Scientist: What is the target, and where does the binder sit on it?

Colleague: It is FliS, a flagellar export chaperone from Periweissella. The site is a mostly helical surface with hydrophobic side chains flanked by charged ones. Every structure and binding effect here is computed, not measured.

Scientist: The target sequence is MMNYQQTNQSYLKNQVMSASPAQLISMLMAGAIKNVKLAQKAIEAEDKPKTHAKILLAQDIILELKYAVNQDVEGSVGPELINLYDYMYEQLVQANINNDSAKLAEVDTLMTDLLVTWKQLEG

The starting design, a 76-residue minibinder, is MTDEEFERRYAAYVELADEVVDYVLARYGGDPEARETRLLIGLARLARIYRRALENGDPDPDPEEIAALLRWLRGD

Predicted starting complex, target first:
Amino acid sequence: MMNYQQTNQSYLKNQVMSASPAQLISMLMAGAIKNVKLAQKAIEAEDKPKTHAKILLAQDIILELKYAVNQDVEGSVGPELINLYDYMYEQLVQANINNDSAKLAEVDTLMTDLLVTWKQLEG
Amino acid sequence: MTDEEFERRYAAYVELADEVVDYVLARYGGDPEARETRLLIGLARLARIYRRALENGDPDPDPEEIAALLRWLRGD
Repeated sequence: MMNYQQTNQSYLKNQVMSASPAQLISMLMAGAIKNVKLAQKAIEAEDKPKTHAKILLAQDIILELKYAVNQDVEGSVGPELINLYDYMYEQLVQANINNDSAKLAEVDTLMTDLLVTWKQLEG
Repeated sequence: MTDEEFERRYAAYVELADEVVDYVLARYGGDPEARETRLLIGLARLARIYRRALENGDPDPDPEEIAALLRWLRGD
């Protein structure tokens, strides 16, 4: 009866179902960046459970990005992307253990730079 | 591919996508970022499974990939 307020999830479903493979990668990258930024804010608020939760969400997305490289990316750039994703994942592990906002900021910067580059290659 | 076959495949895809949405909304109802993240991953993986079947000329997606997606969704 009250399905009219299911707006954000409906829009996300429609976006994903109509997205090209490259657009899906951009959406995943943007999601990871969002969660890393929320983890940074949670550290500032001294909210360790929230910091942990947002780091785990970003890590889930990074694993999916790695999966996508194995399925969709050909040639020599695949190993370089996987190494970069592994590095970011490990920085998130260390950030979670130590509540290290500098490592979160590093992942934010790396993924943002990657997203900017990736969006240029979409077009 | 015939118009009828395309519509059958698209309807099956939509049904699975709705199942992903329904499950995530029921499980992650109070955490919007967990909900968004689960939706994005699950829907992206489903889209790739269906794209791969289309590229391979298969009439249906690989049932093992669908089963793995549903297990991931339910058993994580």

How do they meet?

Colleague: The binder's first helix lies along target Q9, K13 and M17. Its second covers target M27, L28, L57 and I61, with salt bridges to K34, K54 and E64. Each variant changes the reference, our best binder so far, and replaces it only by ranking higher.

Scientist: What happens with R to D at position 38, L to F at 39 and R to Q at 45?

Colleague: Predicted affinity falls sharply. Binder Q45 hydrogen-bonds to target E64 where arginine formed a salt bridge, and F39 shifts from target Q9 toward K13 and V16. Position 38 has no stable contact either way. Losing the charge pair may hurt, but the changes aren't separated.

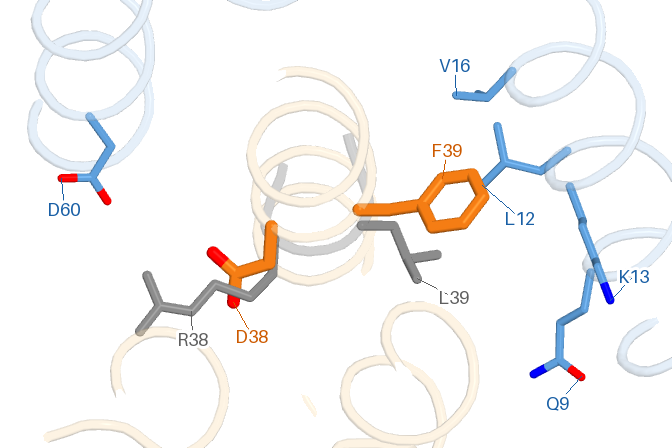
L to F at 39 and R to D at 38 near target L12, V16 and D60, with old side chains gray, new ones orange and target residues blue. The close-ups each come from a single predicted structure, whose polar contacts are dashed; some don't hold up in repeat predictions, and the text doesn't count them.

Scientist: And L to V at 25, D to Y at 31 and L to A at 40?

Colleague: That comes out far behind, with no reliable predicted placement. In the reference, these positions touch target Q9, pair with K54 and cover M27 and L28, respectively. Smaller side chains and a missing charge could weaken all of those.

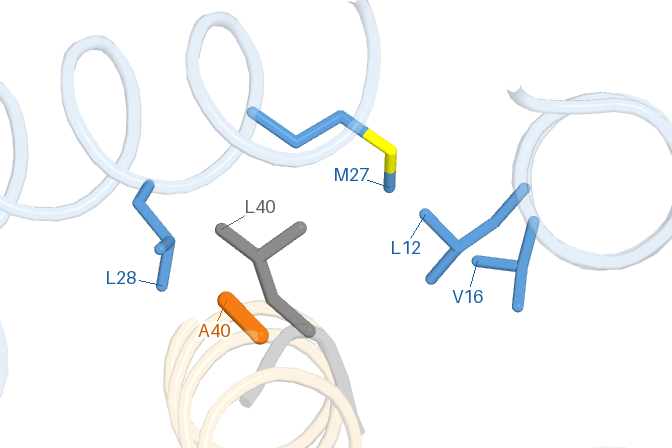
L to A at 40, with target M27 and L28.

Scientist: What about L to W at 40 alone?

Colleague: It ranks much lower. Tryptophan keeps target M27 and L28 and adds Q15, V16 and L24, but binder Y13 and V14 leave target M17, and binder T37 loses its hydrogen bond to target N35. The ring may be too bulky here.

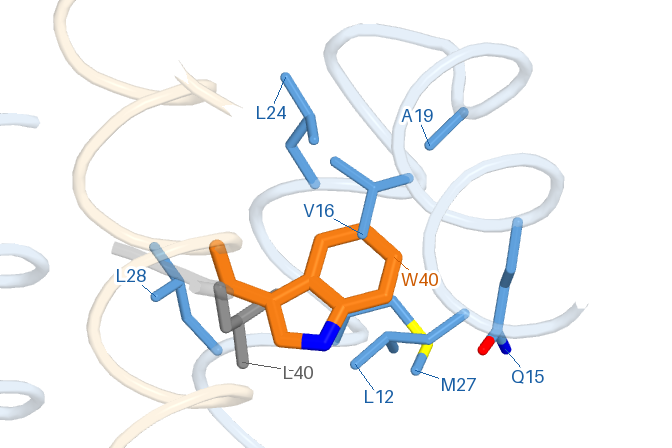
L to W at 40, with target V16, L24, M27 and L28.

Scientist: And D to Y at 31 by itself?

Colleague: By the model, it is less likely to bind. The loop aspartate pairs with target K54, while tyrosine finds no lasting partner, suggesting that the negative charge is useful.

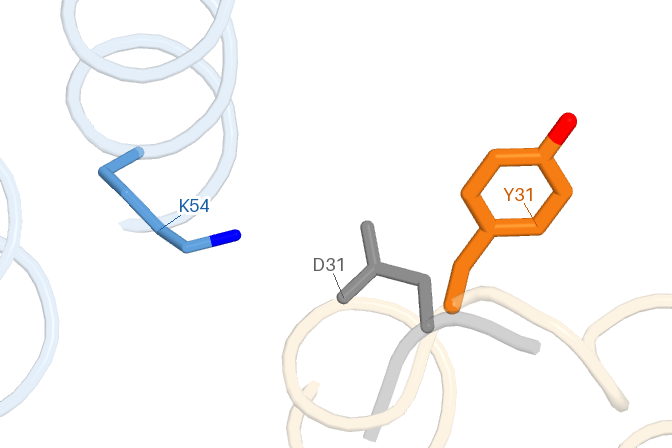
D to Y at 31, with target K54.

Scientist: How does L to F at 40 fare?

Colleague: It ranks about level, so the reference keeps leucine. Phenylalanine holds target M27 and L28 and adds L12 and V16. The contacts lost with tryptophan disappear here too, so ring size seems a better explanation for that drop.

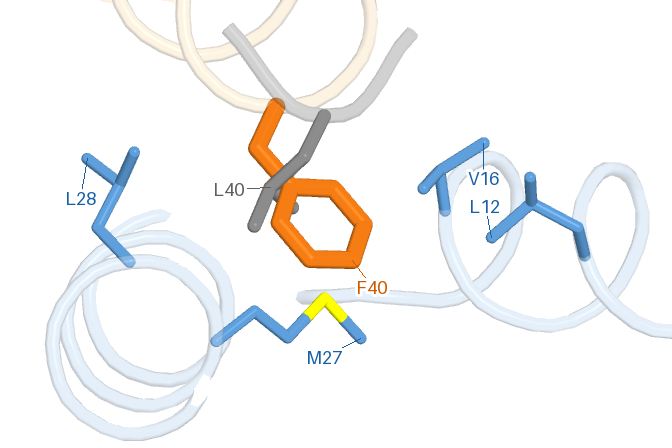
L to F at 40, with target L12, V16, M27 and L28.

Scientist: What of D to E at 18, R to A at 35 and A to L at 44?

Colleague: This comes out ahead in the prediction, and all three enter the reference. Binder A44 only grazed target V16 and L24, whereas leucine nestles against P21, L24 and I25. Binder E18 keeps the salt bridge to target K13, and A35 gives up a faint touch on target Q9. The binder also shifts, pairing its D22 with target K13. Filling the hydrophobic patch plausibly helps, though no change can take sole credit.

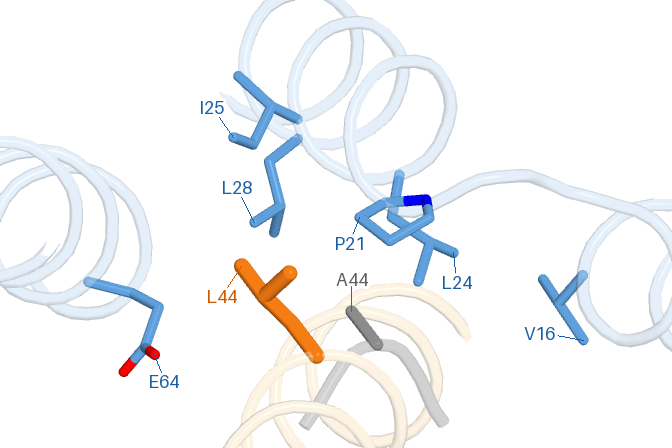
A to L at 44, with target P21, L24 and I25.

Scientist: Next, D to R at 22, Y to L at 23 and E to D at 33?

Colleague: Predicted affinity drops steeply. Binder R22 loses the bridge to target K13 and brings a like charge near it. The shorter D33 still pairs with target K54 but leaves N35 and L38. Either could cost, while position 23 stays off the interface.

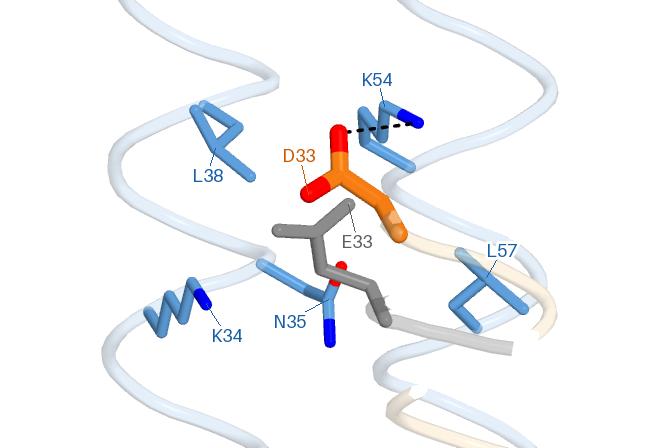
E to D at 33, with target N35, L38 and K54.

Scientist: And A to L at 17, L to Y at 44 and R to Y at 45?

Colleague: The variant ranks far lower. Binder L17 still meets target M17, but Y44 leaves target P21 for L28, E64 and A68, and Y45 only brushes target E64. The lost salt bridge and the bulkier residue at 44 are both suspects.

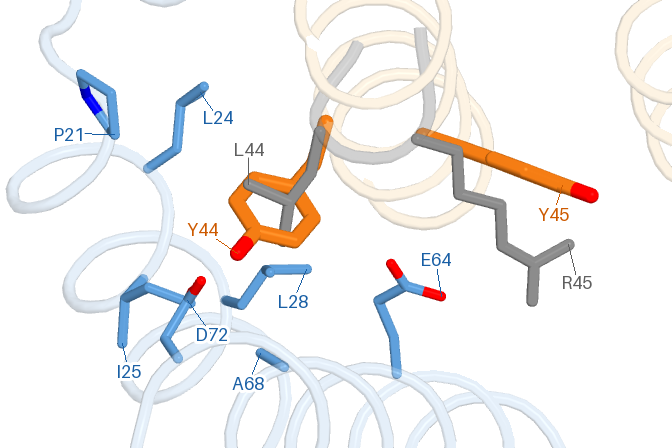
L to Y at 44 and R to Y at 45, with target P21, L24 and E64.

Scientist: What does V to I at 14 do?

Colleague: The prediction hardly moves. Isoleucine rests against target M17, which valine only skimmed, but that brings no clear benefit, and valine stays.

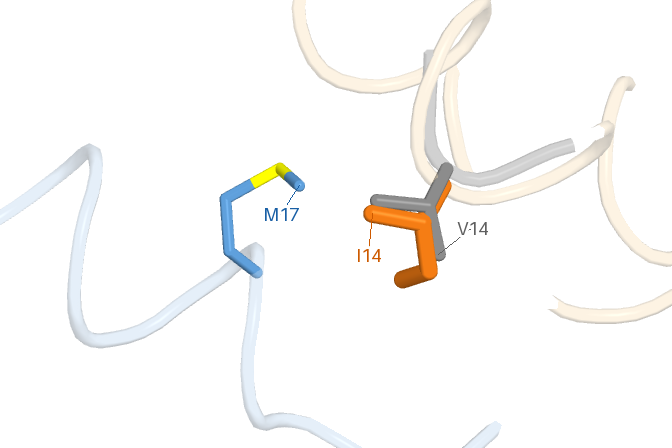
V to I at 14, with target M17.

Scientist: How about D to L at 31, E to Q at 36 and R to D at 45?

Colleague: It is much less likely to bind, by the model, which finds no dependable pose. The changes remove partners for target K54, K34 and E64, and binder D45 would probably repel that glutamate.

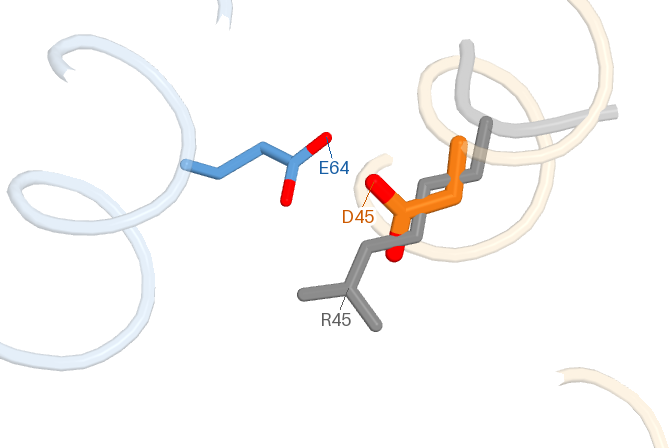
R to D at 45, with target E64.

Scientist: And A to H at 47?

Colleague: Predicted affinity rises, and H47 joins the reference. Alanine has no consistent contact, while histidine lies against target P21. Rings often stack well on proline, which may explain this single change's gain.

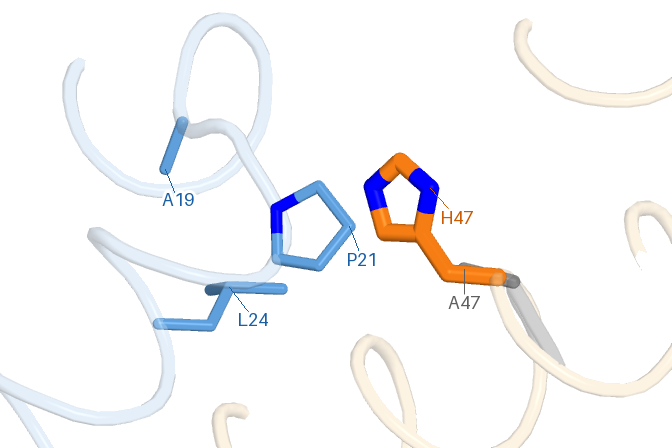
A to H at 47, with target A19, P21 and L24.

Scientist: What about L to Q at 39, L to I at 44 and R to Q at 45?

Colleague: They come out far behind in the prediction, and the pose moves. Polar Q39 loses target V16, branched I44 trades target P21 and I25 for L28, and Q45 has a hydrogen bond in place of the bridge to target E64. Packing and charge pairing may both suffer.

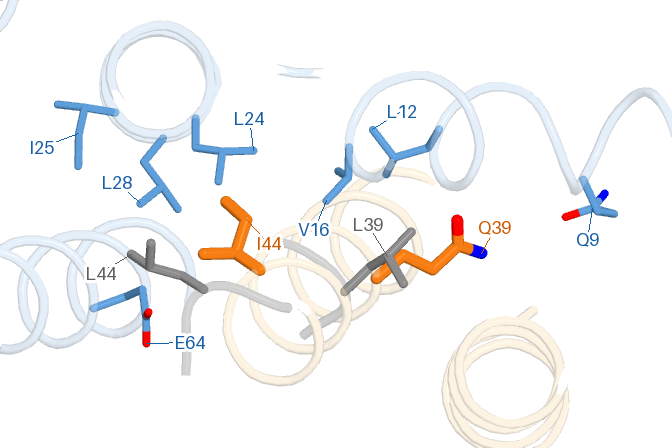
L to I at 44 and L to Q at 39, with target L12, V16, L24 and L28.

Scientist: Then A to G at 17, A to P at 34 and R to H at 48?

Colleague: That ranks much lower. Binder G17 scarcely reaches target M17, P34 keeps target L57, and H48 exchanges target Y67 and the E64 bridge for Q71. Glycine and proline can also destabilize helices, so several causes are possible.

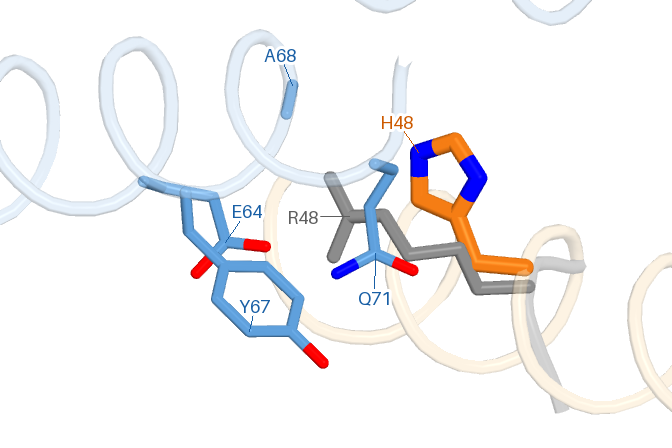
R to H at 48, with target E64, Y67 and Q71.

Scientist: And A to L at 17, E to Y at 18 and D to N at 31?

Colleague: Predicted affinity falls a long way. Binder positions 17 and 18 both leave target M17, with Y18 lying on target K13 instead. Neutral N31 cannot keep the bridge to target K54, consistent with the earlier cost of removing that charge.

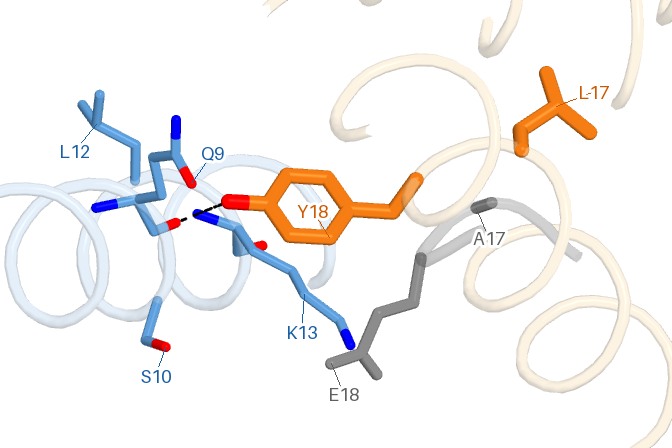
E to Y at 18 and A to L at 17 near target L12 and K13, with the old binder laid onto the new pose.

Scientist: What happens with T to V at 37?

Colleague: It ranks about the same, and threonine stays. The similarly shaped valine sits on target L57 and I61 just as threonine does, so the hydroxyl seems dispensable.

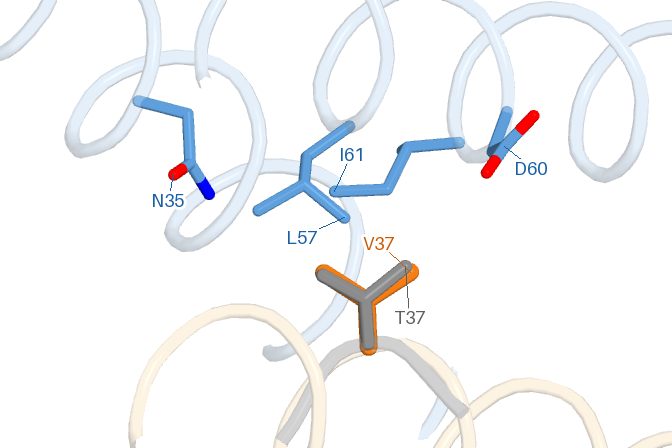
T to V at 37, with target L57 and I61.

Scientist: How about E to Y at 36, L to V at 44 and R to E at 52?

Colleague: By the model, binding is far less likely. Binder Y36 loses the bridge to target K34, the shorter V44 misses target P21 and I25, and E52 gives up the hydrogen bond to target Q71. Any of these could contribute.

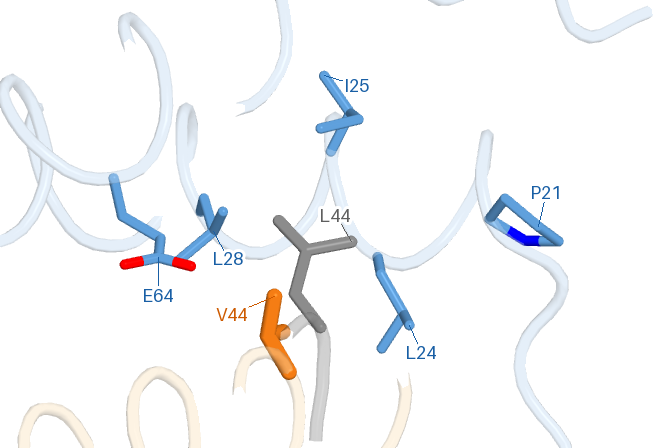
L to V at 44, with target P21, L24 and I25.

Scientist: And N to R at 56?

Colleague: Predicted affinity is essentially unchanged, and asparagine remains. Neither side chain engages the target.

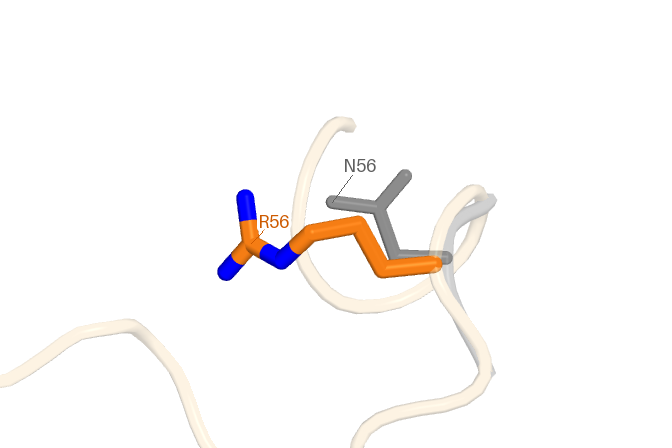
N to R at 56, with no target residue close enough to draw.

Scientist: What does E to Y at 36 do alone?

Colleague: It comes out far behind in the prediction. Tyrosine keeps target L12 but loses the K34 bridge, and binder E33 switches from target K54 to K34. This change suffices for a large drop, probably by disrupting the charge pairs.

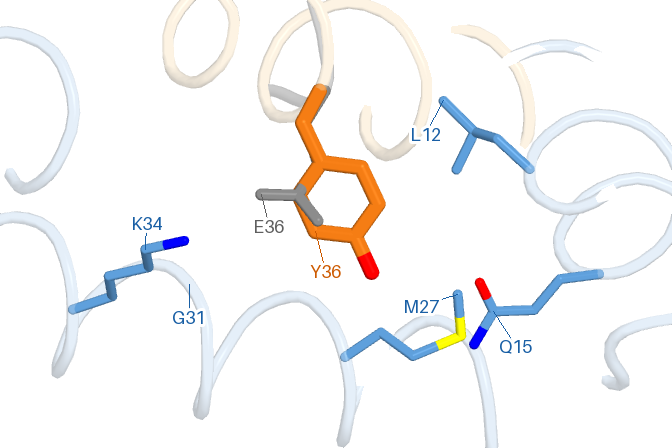
E to Y at 36, with target L12 and K34.

Scientist: Which design is best overall?

Colleague: The one carrying E18, A35, L44 and H47. It ranks far higher than the start, with a confidently predicted interface.

Its sequence is MTDEEFERRYAAYVELAEEVVDYVLARYGGDPEAAETRLLIGLLRLHRIYRRALENGDPDPDPEEIAALLRWLRGD

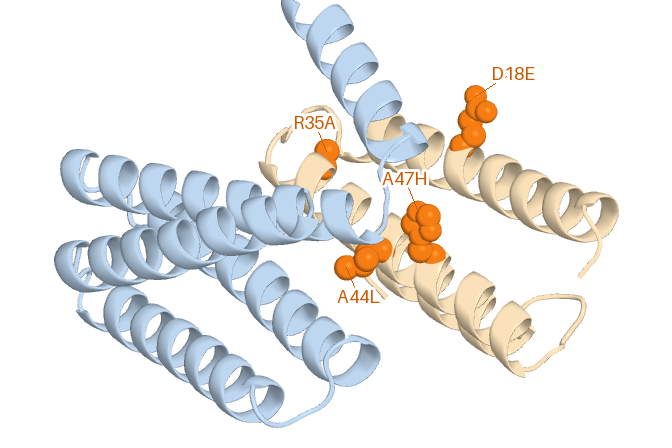
The final complex, target pale blue and binder pale orange, with side chains that differ from the start as orange spheres.

Scientist: So what does this target want from a binder?

Colleague: The predictions favor a hydrophobic center framed by complementary charges. That means leucine or phenylalanine at binder position 40 for target M27 and L28, leucine at 44 for P21, L24 and I25, histidine at 47 for P21, and threonine or valine at 37 for L57 and I61.

Around these, they favor acids at binder positions 31 and 33 for target K54, at 36 for K34 and at 22 for K13, with arginines at 45 and 48 for target E64. The evidence is cleanest at 31, 36, 40 and 47, since support for 22, 33, 44, 45 and 48 comes from combined changes. They argue against tryptophan at 40 and against removing or reversing those paired charges, even when the replacement touches more of the target.